Antibody variants against the transcriptional regulator MhqR

The target was MhqR, a helix-turn-helix transcriptional regulator from Eubacteriales, or possibly one domain of it. The site spanned several helices and adjoining loops, mixing hydrophobic surface with positively charged side chains.

Target sequence: MSRRLLIENYITLLPMLYRTFFRDFPNCGVTRLQMKLLYYLKVEGGKPMNYYAKKIMVSKPNMSVLAEKMINEGFVKKESLERDRRVSTLKLTEKGEDFLSEEMNKFTNHLLDKLSIFTDEEVERLNEMIEEIKGMFSRVVDNN

Starting antibody Fv, heavy and light variable domains: VH: QITLKESGPTLVKPTQTLTLTCTVSGFSLTSYDVHWIRQPPGKALEWLGVIFVIAFKWYNAAFMSRLTITKDNSKNQVVLTMNNMDPVDTATYYCARLPDGSDDSAYWGQGTLVTVSS VL: DIQMTQSPSSLSASVGDRVTITCKASQDGMASRAWYQQKPGKAPKLLIYDLIFRATGVPDRFSGSGYGTDFTFTISSLQPEDIATYFCQQELSFEVTFGQGTKLEIK

This is the structural model for those sequences.
Amino acid sequence: MSRRLLIENYITLLPMLYRTFFRDFPNCGVTRLQMKLLYYLKVEGGKPMNYYAKKIMVSKPNMSVLAEKMINEGFVKKESLERDRRVSTLKLTEKGEDFLSEEMNKFTNHLLDKLSIFTDEEVERLNEMIEEIKGMFSRVVDNN
Amino acid sequence: QITLKESGPTLVKPTQTLTLTCTVSGFSLTSYDVHWIRQPPGKALEWLGVIFVIAFKWYNAAFMSRLTITKDNSKNQVVLTMNNMDPVDTATYYCARLPDGSDDSAYWGQGTLVTVSS
Amino acid sequence: DIQMTQSPSSLSASVGDRVTITCKASQDGMASRAWYQQKPGKAPKLLIYDLIFRATGVPDRFSGSGYGTDFTFTISSLQPEDIATYFCQQELSFEVTFGQGTKLEIK
Repeated sequence: MSRRLLIENYITLLPMLYRTFFRDFPNCGVTRLQMKLLYYLKVEGGKPMNYYAKKIMVSKPNMSVLAEKMINEGFVKKESLERDRRVSTLKLTEKGEDFLSEEMNKFTNHLLDKLSIFTDEEVERLNEMIEEIKGMFSRVVDNN
Repeated sequence: QITLKESGPTLVKPTQTLTLTCTVSGFSLTSYDVHWIRQPPGKALEWLGVIFVIAFKWYNAAFMSRLTITKDNSKNQVVLTMNNMDPVDTATYYCARLPDGSDDSAYWGQGTLVTVSS
Repeated sequence: DIQMTQSPSSLSASVGDRVTITCKASQDGMASRAWYQQKPGKAPKLLIYDLIFRATGVPDRFSGSGYGTDFTFTISSLQPEDIATYFCQQELSFEVTFGQGTKLEIK
């Protein structure tokens, strides 16, 4: 019973947090899939196109279509791999870096606005609870 | 071959509860979400809600007070229940599997017309 | 209360013409965007998903594009079999919204 209640609470909490903090996010300019690609390029730039296709779960042909759009918009560039010039890798351009930084700042400000309903004491309490939850779930990740 | 098929009553009286069953084949409800969408005659599609792989549900706010979606993975069935039907709820009701970024197709049932009248 | 404003509501064009249909979302965000074709008495058929990807078996003459709240659907060279109603779709924050449709006819 209590384990089933925990699962139900977890399942209901994630959508509630998403609706509360992410649903009303102001202007992005790009689709969710495009933003996902930009994120992985920021974190793990300089990989072959097929690497990103797997990360965002897109077919190889569709990855080429997506990459071409993002290159034409100036967010992404192709480069040849130094060890094998036949391999194309993807990287963010300066425009892509600036766009992602600006969107992250807008996102942070949006979250701060949503959190303004909490007192400083409530925010501290939430941080403590979240850190405890993260600690407990790290044991789940480590065992899998 | 992937299919979805809606079944249930085609005529409902005002205030009654509608129950529709979507039977799926060619894919598992443990792997794909299922949506319910309706279309009043000659009008736009209206999304009603979704039931996720993990059985979580998300409903259109306009309907959430009278809408329930459930599923039985072993029976390959997704069930829509809508309370307090009104003549404005007359529509063709579809269940559908919509694309999720890794899927290059959508799969819709043929739809079932539900008429709400005295 | 997300709304999709689709334009035009109806369109008449000749075989071989380039046809463009536009949708405007009332709210932006990290959305997923799609276009459907619906013929009378039939369920909608997916043409474009994730803004720019063609669904399996969809001819090259169909394409999608867009930025921000505005996205477009284009038929590069209209064919007689393209007579249908076309709908845009957006998914944002788990909620799916459809445009009101564009009825496309051949002159």

Numbering is sequential along each chain, not by an antibody scheme. In the starting model, heavy-chain CDR-H2 lay against the target helix bearing Ile11 and Pro15. Light-chain CDR-L1 followed the target from Asn27 to Arg32, CDR-L2 covered target Leu33, Val65 and Leu66, and CDR-L3 met target Arg19, Arg23 and Arg32. All structures and outcomes were computed, and none was measured in a laboratory. Each variant was compared with the best design up to that point, called the parent sequence.

1. Light-chain Q27Y was predicted to be a setback. The original glutamine in CDR-L1 only grazed target Asp24. With tyrosine there, the complex could not be modelled with confidence, so the contacts did not explain the loss.

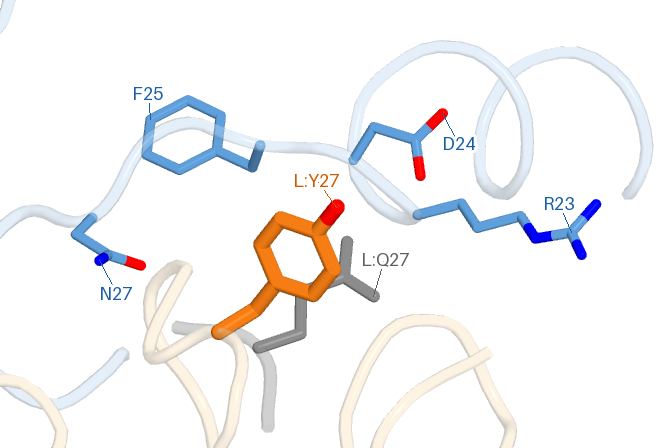
Light-chain Q27Y, with the old side chain in gray, the new one in orange, and target Arg23, Asp24, Phe25 and Asn27 in blue. Here and below, any dashes link polar atoms that lie close in one sampled model; the discussion ignores those that don't recur across predictions.

2. For light-chain E95W, the predicted binding outlook was negative. The glutamate in CDR-L3 had formed salt bridges with target Arg19 and Arg23, whereas the tryptophan variant had no reliable placement on the target. Replacing a negative charge with a bulky neutral ring probably deprived those arginines of a suitable partner.

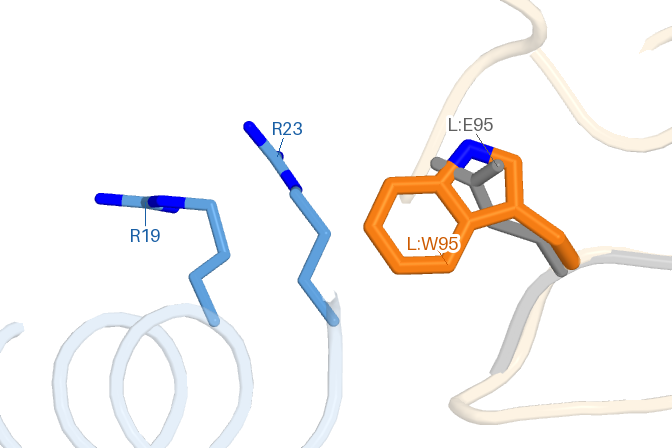
Light-chain E95W beside target Arg19 and Arg23.

3. Relative to the parent sequence, heavy-chain G101S with light-chain G29F/S93M seemed to favor complex formation in the model. Heavy-chain Gly101 in CDR-H3 had only brushed target Met57, while serine rested against target Leu33. Light-chain Phe29 turned glycine's faint contacts with target Phe25 and Cys28 into packing. Light-chain Met93 exchanged serine's contacts with target Arg23, including a hydrogen bond to its backbone, for packing against target Tyr18 and Phe22. Elsewhere, heavy-chain Ile54 left target Ile11, and light-chain Glu95 lost its salt bridge to target Arg19. Covering more aromatic surface may have outweighed these losses, but no single change could be credited. All three were carried forward.

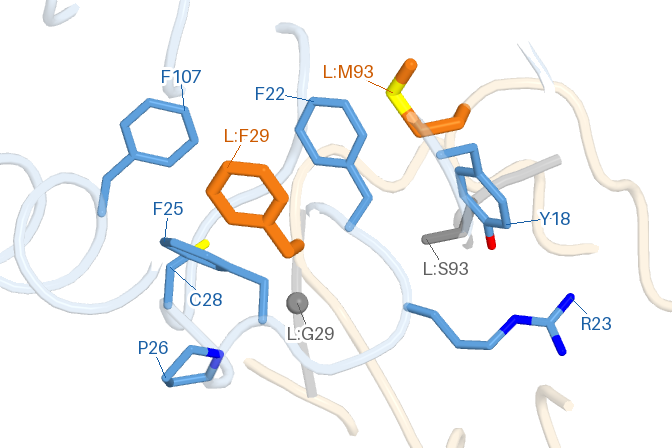
Light-chain G29F/S93M among target Tyr18, Phe22, Arg23, Phe25 and Cys28.

4. The variant combining heavy-chain S102L with light-chain D28Q/F53T was predicted to lose much of its affinity. Heavy-chain Ser102 had lain against target Met57, and light-chain Asp28 had hydrogen-bonded along target Asn27, Cys28 and Gly29. Light-chain Phe53 had covered target Leu33, Val58, Asn62, Val65 and Leu66. No dependable structure emerged. Glutamine may have been too long for the loop, or threonine too small for the hydrophobic patch, but the three effects could not be separated.

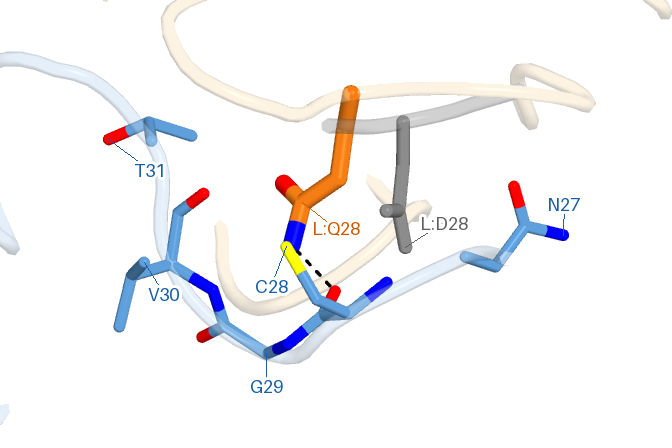
Light-chain D28Q beside the target loop from Asn27 to Thr31.

5. Heavy-chain W58Y was expected to improve binding. Tryptophan in CDR-H2 had contacted target Pro15 and Tyr18. Tyrosine kept both and added packing and a hydrogen bond with target Arg19, suggesting that a smaller ring with a polar tip suited this spot. Light-chain Phe94 also reached target Leu14, although light-chain Phe53 and Met93 lost target Val58 and Phe22, respectively. The change joined the parent sequence.

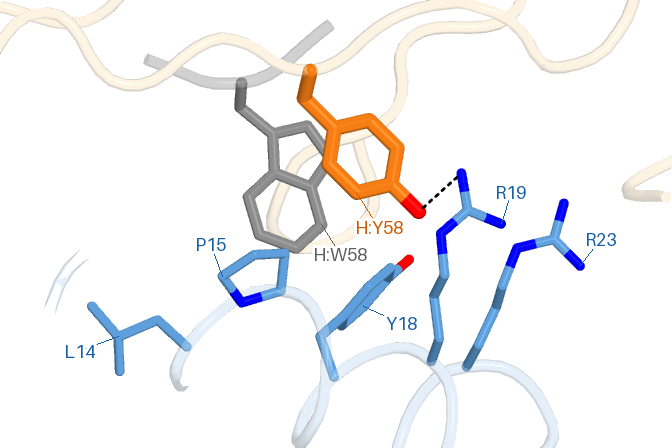
Heavy-chain W58Y with target Leu14, Pro15, Tyr18, Arg19 and Arg23.

6. Light-chain E95Q was likely a setback, according to the prediction. Glutamate had packed against target Tyr18 and Arg23, making a hydrogen bond with the first and a salt bridge with the second. Glutamine held no consistent target contact, and heavy-chain Tyr58 lost target Pro15. Because glutamine is nearly the same size as glutamate, charge was probably what mattered, a reading that also fitted the tryptophan result.

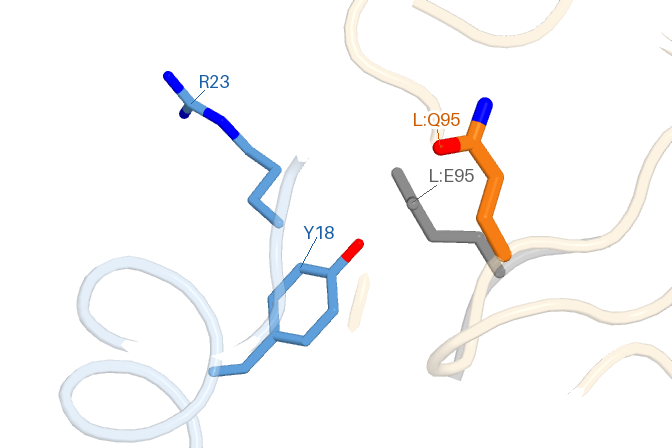
Light-chain E95Q next to target Tyr18 and Arg23.

7. For light-chain Q27Y/I52E/F53T, the computed binding outlook was strongly negative. Light-chain Gln27 had by then been hydrogen-bonding to the backbone of target Arg23 and touching target Asp24. Light-chain Ile52 had lain against target Val65, Leu66 and Lys69, sharing that surface with light-chain Phe53. The variant could not be placed reliably. Polar replacements plausibly suited the largely hydrophobic patch poorly, though Q27Y had already been unfavorable alone.

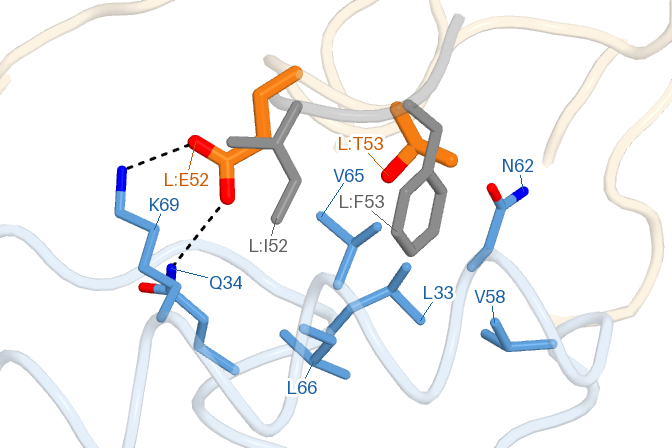
Light-chain I52E/F53T facing target Leu33, Val58, Asn62, Val65, Leu66 and Lys69.

8. Compared with the parent sequence, heavy-chain F56Y seemed to disfavor the modelled complex. Phenylalanine in CDR-H2 had rested on target Ile11 and Pro15. Tyrosine retained both and added target Thr12, while light-chain Met30 lost target Met35. The contacts gave no clear explanation, although a hydroxyl near nonpolar surface can carry a cost for shedding water.

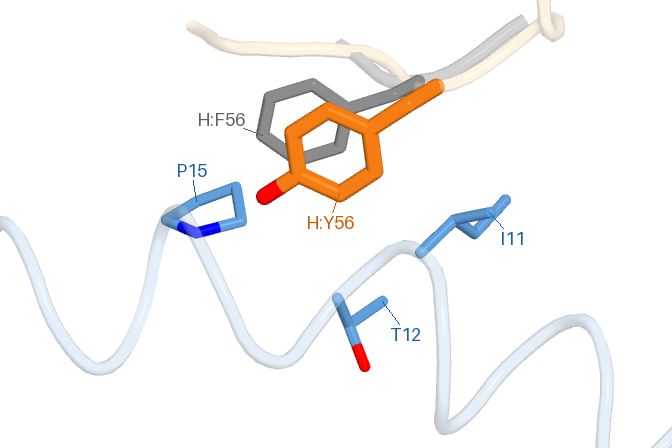
Heavy-chain F56Y against target Ile11, Thr12 and Pro15.

9. The light-chain R33Y variant was predicted to gain affinity. Arginine in CDR-L1 had made no lasting target contact, whereas tyrosine settled against target Thr31. New hydrogen bonds linked the backbone of light-chain Ser26 to target Asn27, and light-chain Ser32 to target Arg32. Light-chain Gln27 lost its bond to target Arg23, and light-chain Met30 left target Met35. The added packing may have helped, as may removing a positive charge near a basic site. This change was kept.

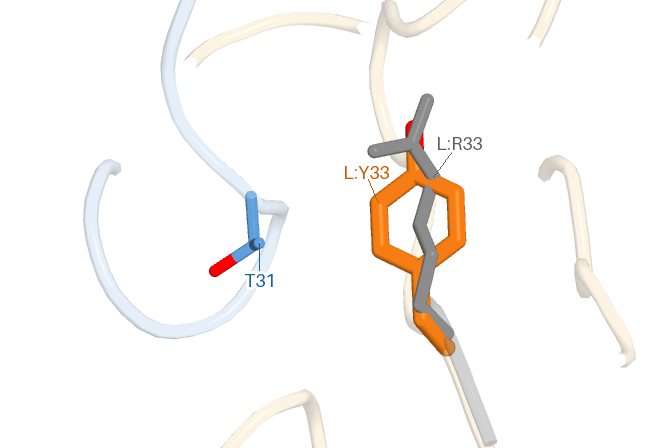
Light-chain R33Y beside target Thr31.

10. Light-chain E91L was expected to weaken binding. Glutamate in CDR-L3 had formed a salt bridge with target Arg32, which leucine scarcely reached. Light-chain Ser32 also lost its hydrogen bond to that arginine, and heavy-chain Ser101 and Ser102 lost their packing. The charge pair therefore appeared to support surrounding contacts as well.

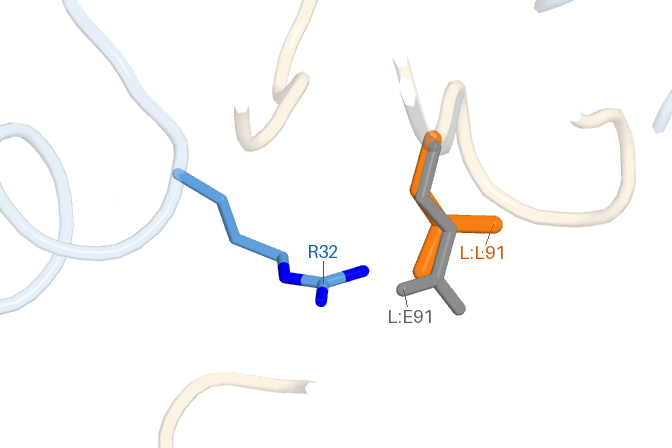
Light-chain E91L next to target Arg32.

11. Light-chain L51V was a predicted setback. Leucine in CDR-L2 had packed against target Thr31, while valine made only glancing contact. Hydrogen bonds shifted too: light-chain Gln27 gained them to the target backbone, but light-chain Ser26 and Asp28 lost theirs to target Asn27 and Cys28, respectively. Valine is also hydrophobic, but it was probably too short here.

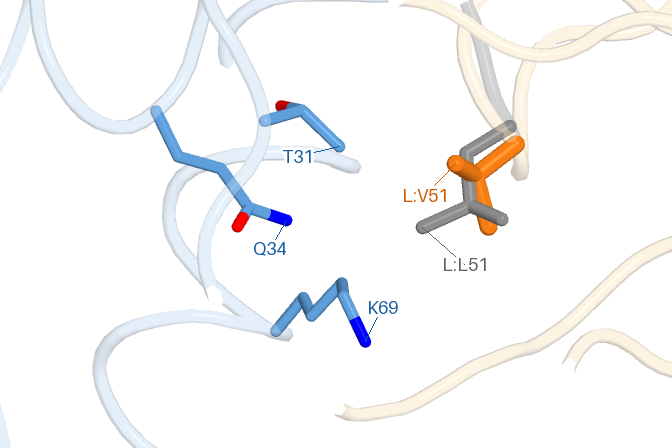
Light-chain L51V with target Thr31, Gln34 and Lys69.

12. The predicted binding outlook for light-chain Q27L/D50L/I52E was very poor. Light-chain Gln27 had only skimmed target Arg23, Asp24 and Asn27. Light-chain Asp50 had contacted target Leu33, and light-chain Ile52 had covered target Val65, Leu66 and Lys69. No trustworthy complex was obtained. Both variants containing I52E fared far worse, consistent with a penalty for burying charge, but that change was never tested alone.

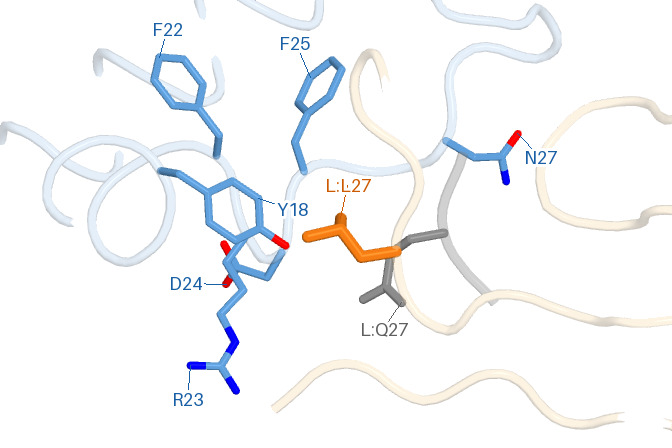
Light-chain Q27L near target Arg23, Asp24, Phe25 and Asn27.

13. Relative to the parent sequence, light-chain M30L/E91H/L92N seemed to disfavor complex formation in the prediction. Light-chain Leu30 preserved methionine's contacts with target Arg32 and added target Met35. Light-chain Asn92 hydrogen-bonded to target Tyr18, which leucine had hardly touched, and through its backbone to target Arg32. Light-chain His91, however, lost the salt bridge to that arginine, and some hydrogen bonds to the target loop disappeared. As with E91L, the missing charge was a plausible cause, although the accompanying changes left this uncertain.

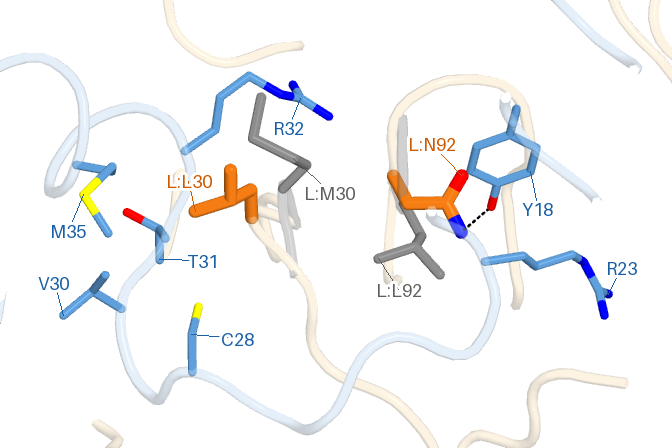
Light-chain M30L/L92N among target Tyr18, Cys28, Arg32 and Met35.

14. The variant with heavy-chain S102V and light-chain D28G/F53L was predicted to suffer a large loss of affinity. Heavy-chain Val102 still contacted target Met57, as serine had. Light-chain Gly28 lost aspartate's hydrogen bonds to target Asn27, Cys28 and Gly29. Light-chain Leu53 kept target Asn62 and Val65 but, unlike phenylalanine, missed target Leu33, Val58 and Leu66. A looser hold on the loop and reduced hydrophobic coverage may both have contributed.

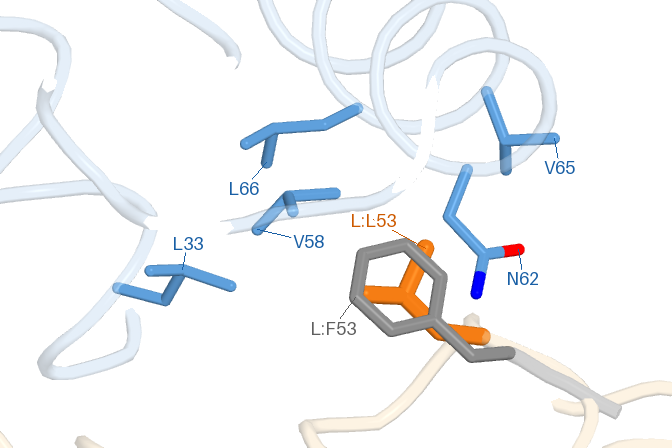
Light-chain F53L facing target Leu33, Val58, Asn62, Val65 and Leu66.

The best design overall was variant 9, carrying heavy-chain W58Y/G101S and light-chain G29F/R33Y/S93M. It was predicted to bind far better than the start, with a confidently modelled interface.

Final sequence: VH: QITLKESGPTLVKPTQTLTLTCTVSGFSLTSYDVHWIRQPPGKALEWLGVIFVIAFKYYNAAFMSRLTITKDNSKNQVVLTMNNMDPVDTATYYCARLPDSSDDSAYWGQGTLVTVSS VL: DIQMTQSPSSLSASVGDRVTITCKASQDFMASYAWYQQKPGKAPKLLIYDLIFRATGVPDRFSGSGYGTDFTFTISSLQPEDIATYFCQQELMFEVTFGQGTKLEIK

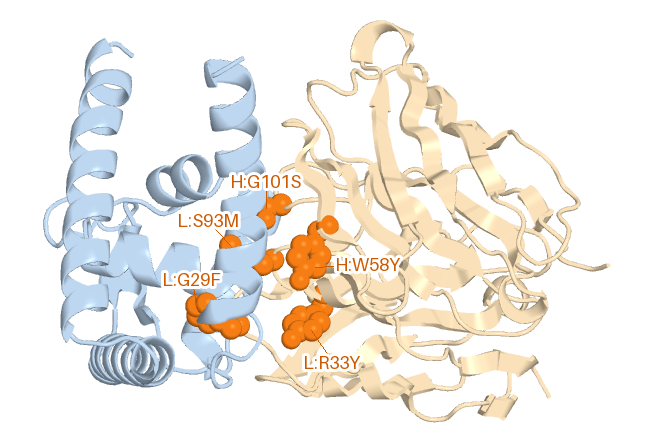
The whole final complex, with the target in pale blue, the binder in pale orange, and side chains differing from the start as orange spheres.

The predictions favored an interface carried mainly by the light chain. They favored glutamates at light-chain positions 91 and 95, opposite target Arg32 and Arg23, and light-chain Tyr33 and Leu51 against target Thr31. Along the target helix from Ile11 to Arg19, they preferred heavy-chain Phe56 and Tyr58.

Evidence from combined changes was less specific. It supported light-chain Asp28 for hydrogen bonding to the target loop, and hydrophobic light-chain Ile52 and Phe53 over target Val65 and Leu66. It also supported light-chain Phe29 and Met93 against the target's aromatic residues, together with heavy-chain Ser101.

The predictions argued against removing either glutamate's charge, shortening light-chain Leu51, or placing tyrosine at light-chain position 27 or heavy-chain position 56. More tentatively, they discouraged replacing light-chain Asp28 or putting charged or smaller side chains at light-chain positions 52 and 53.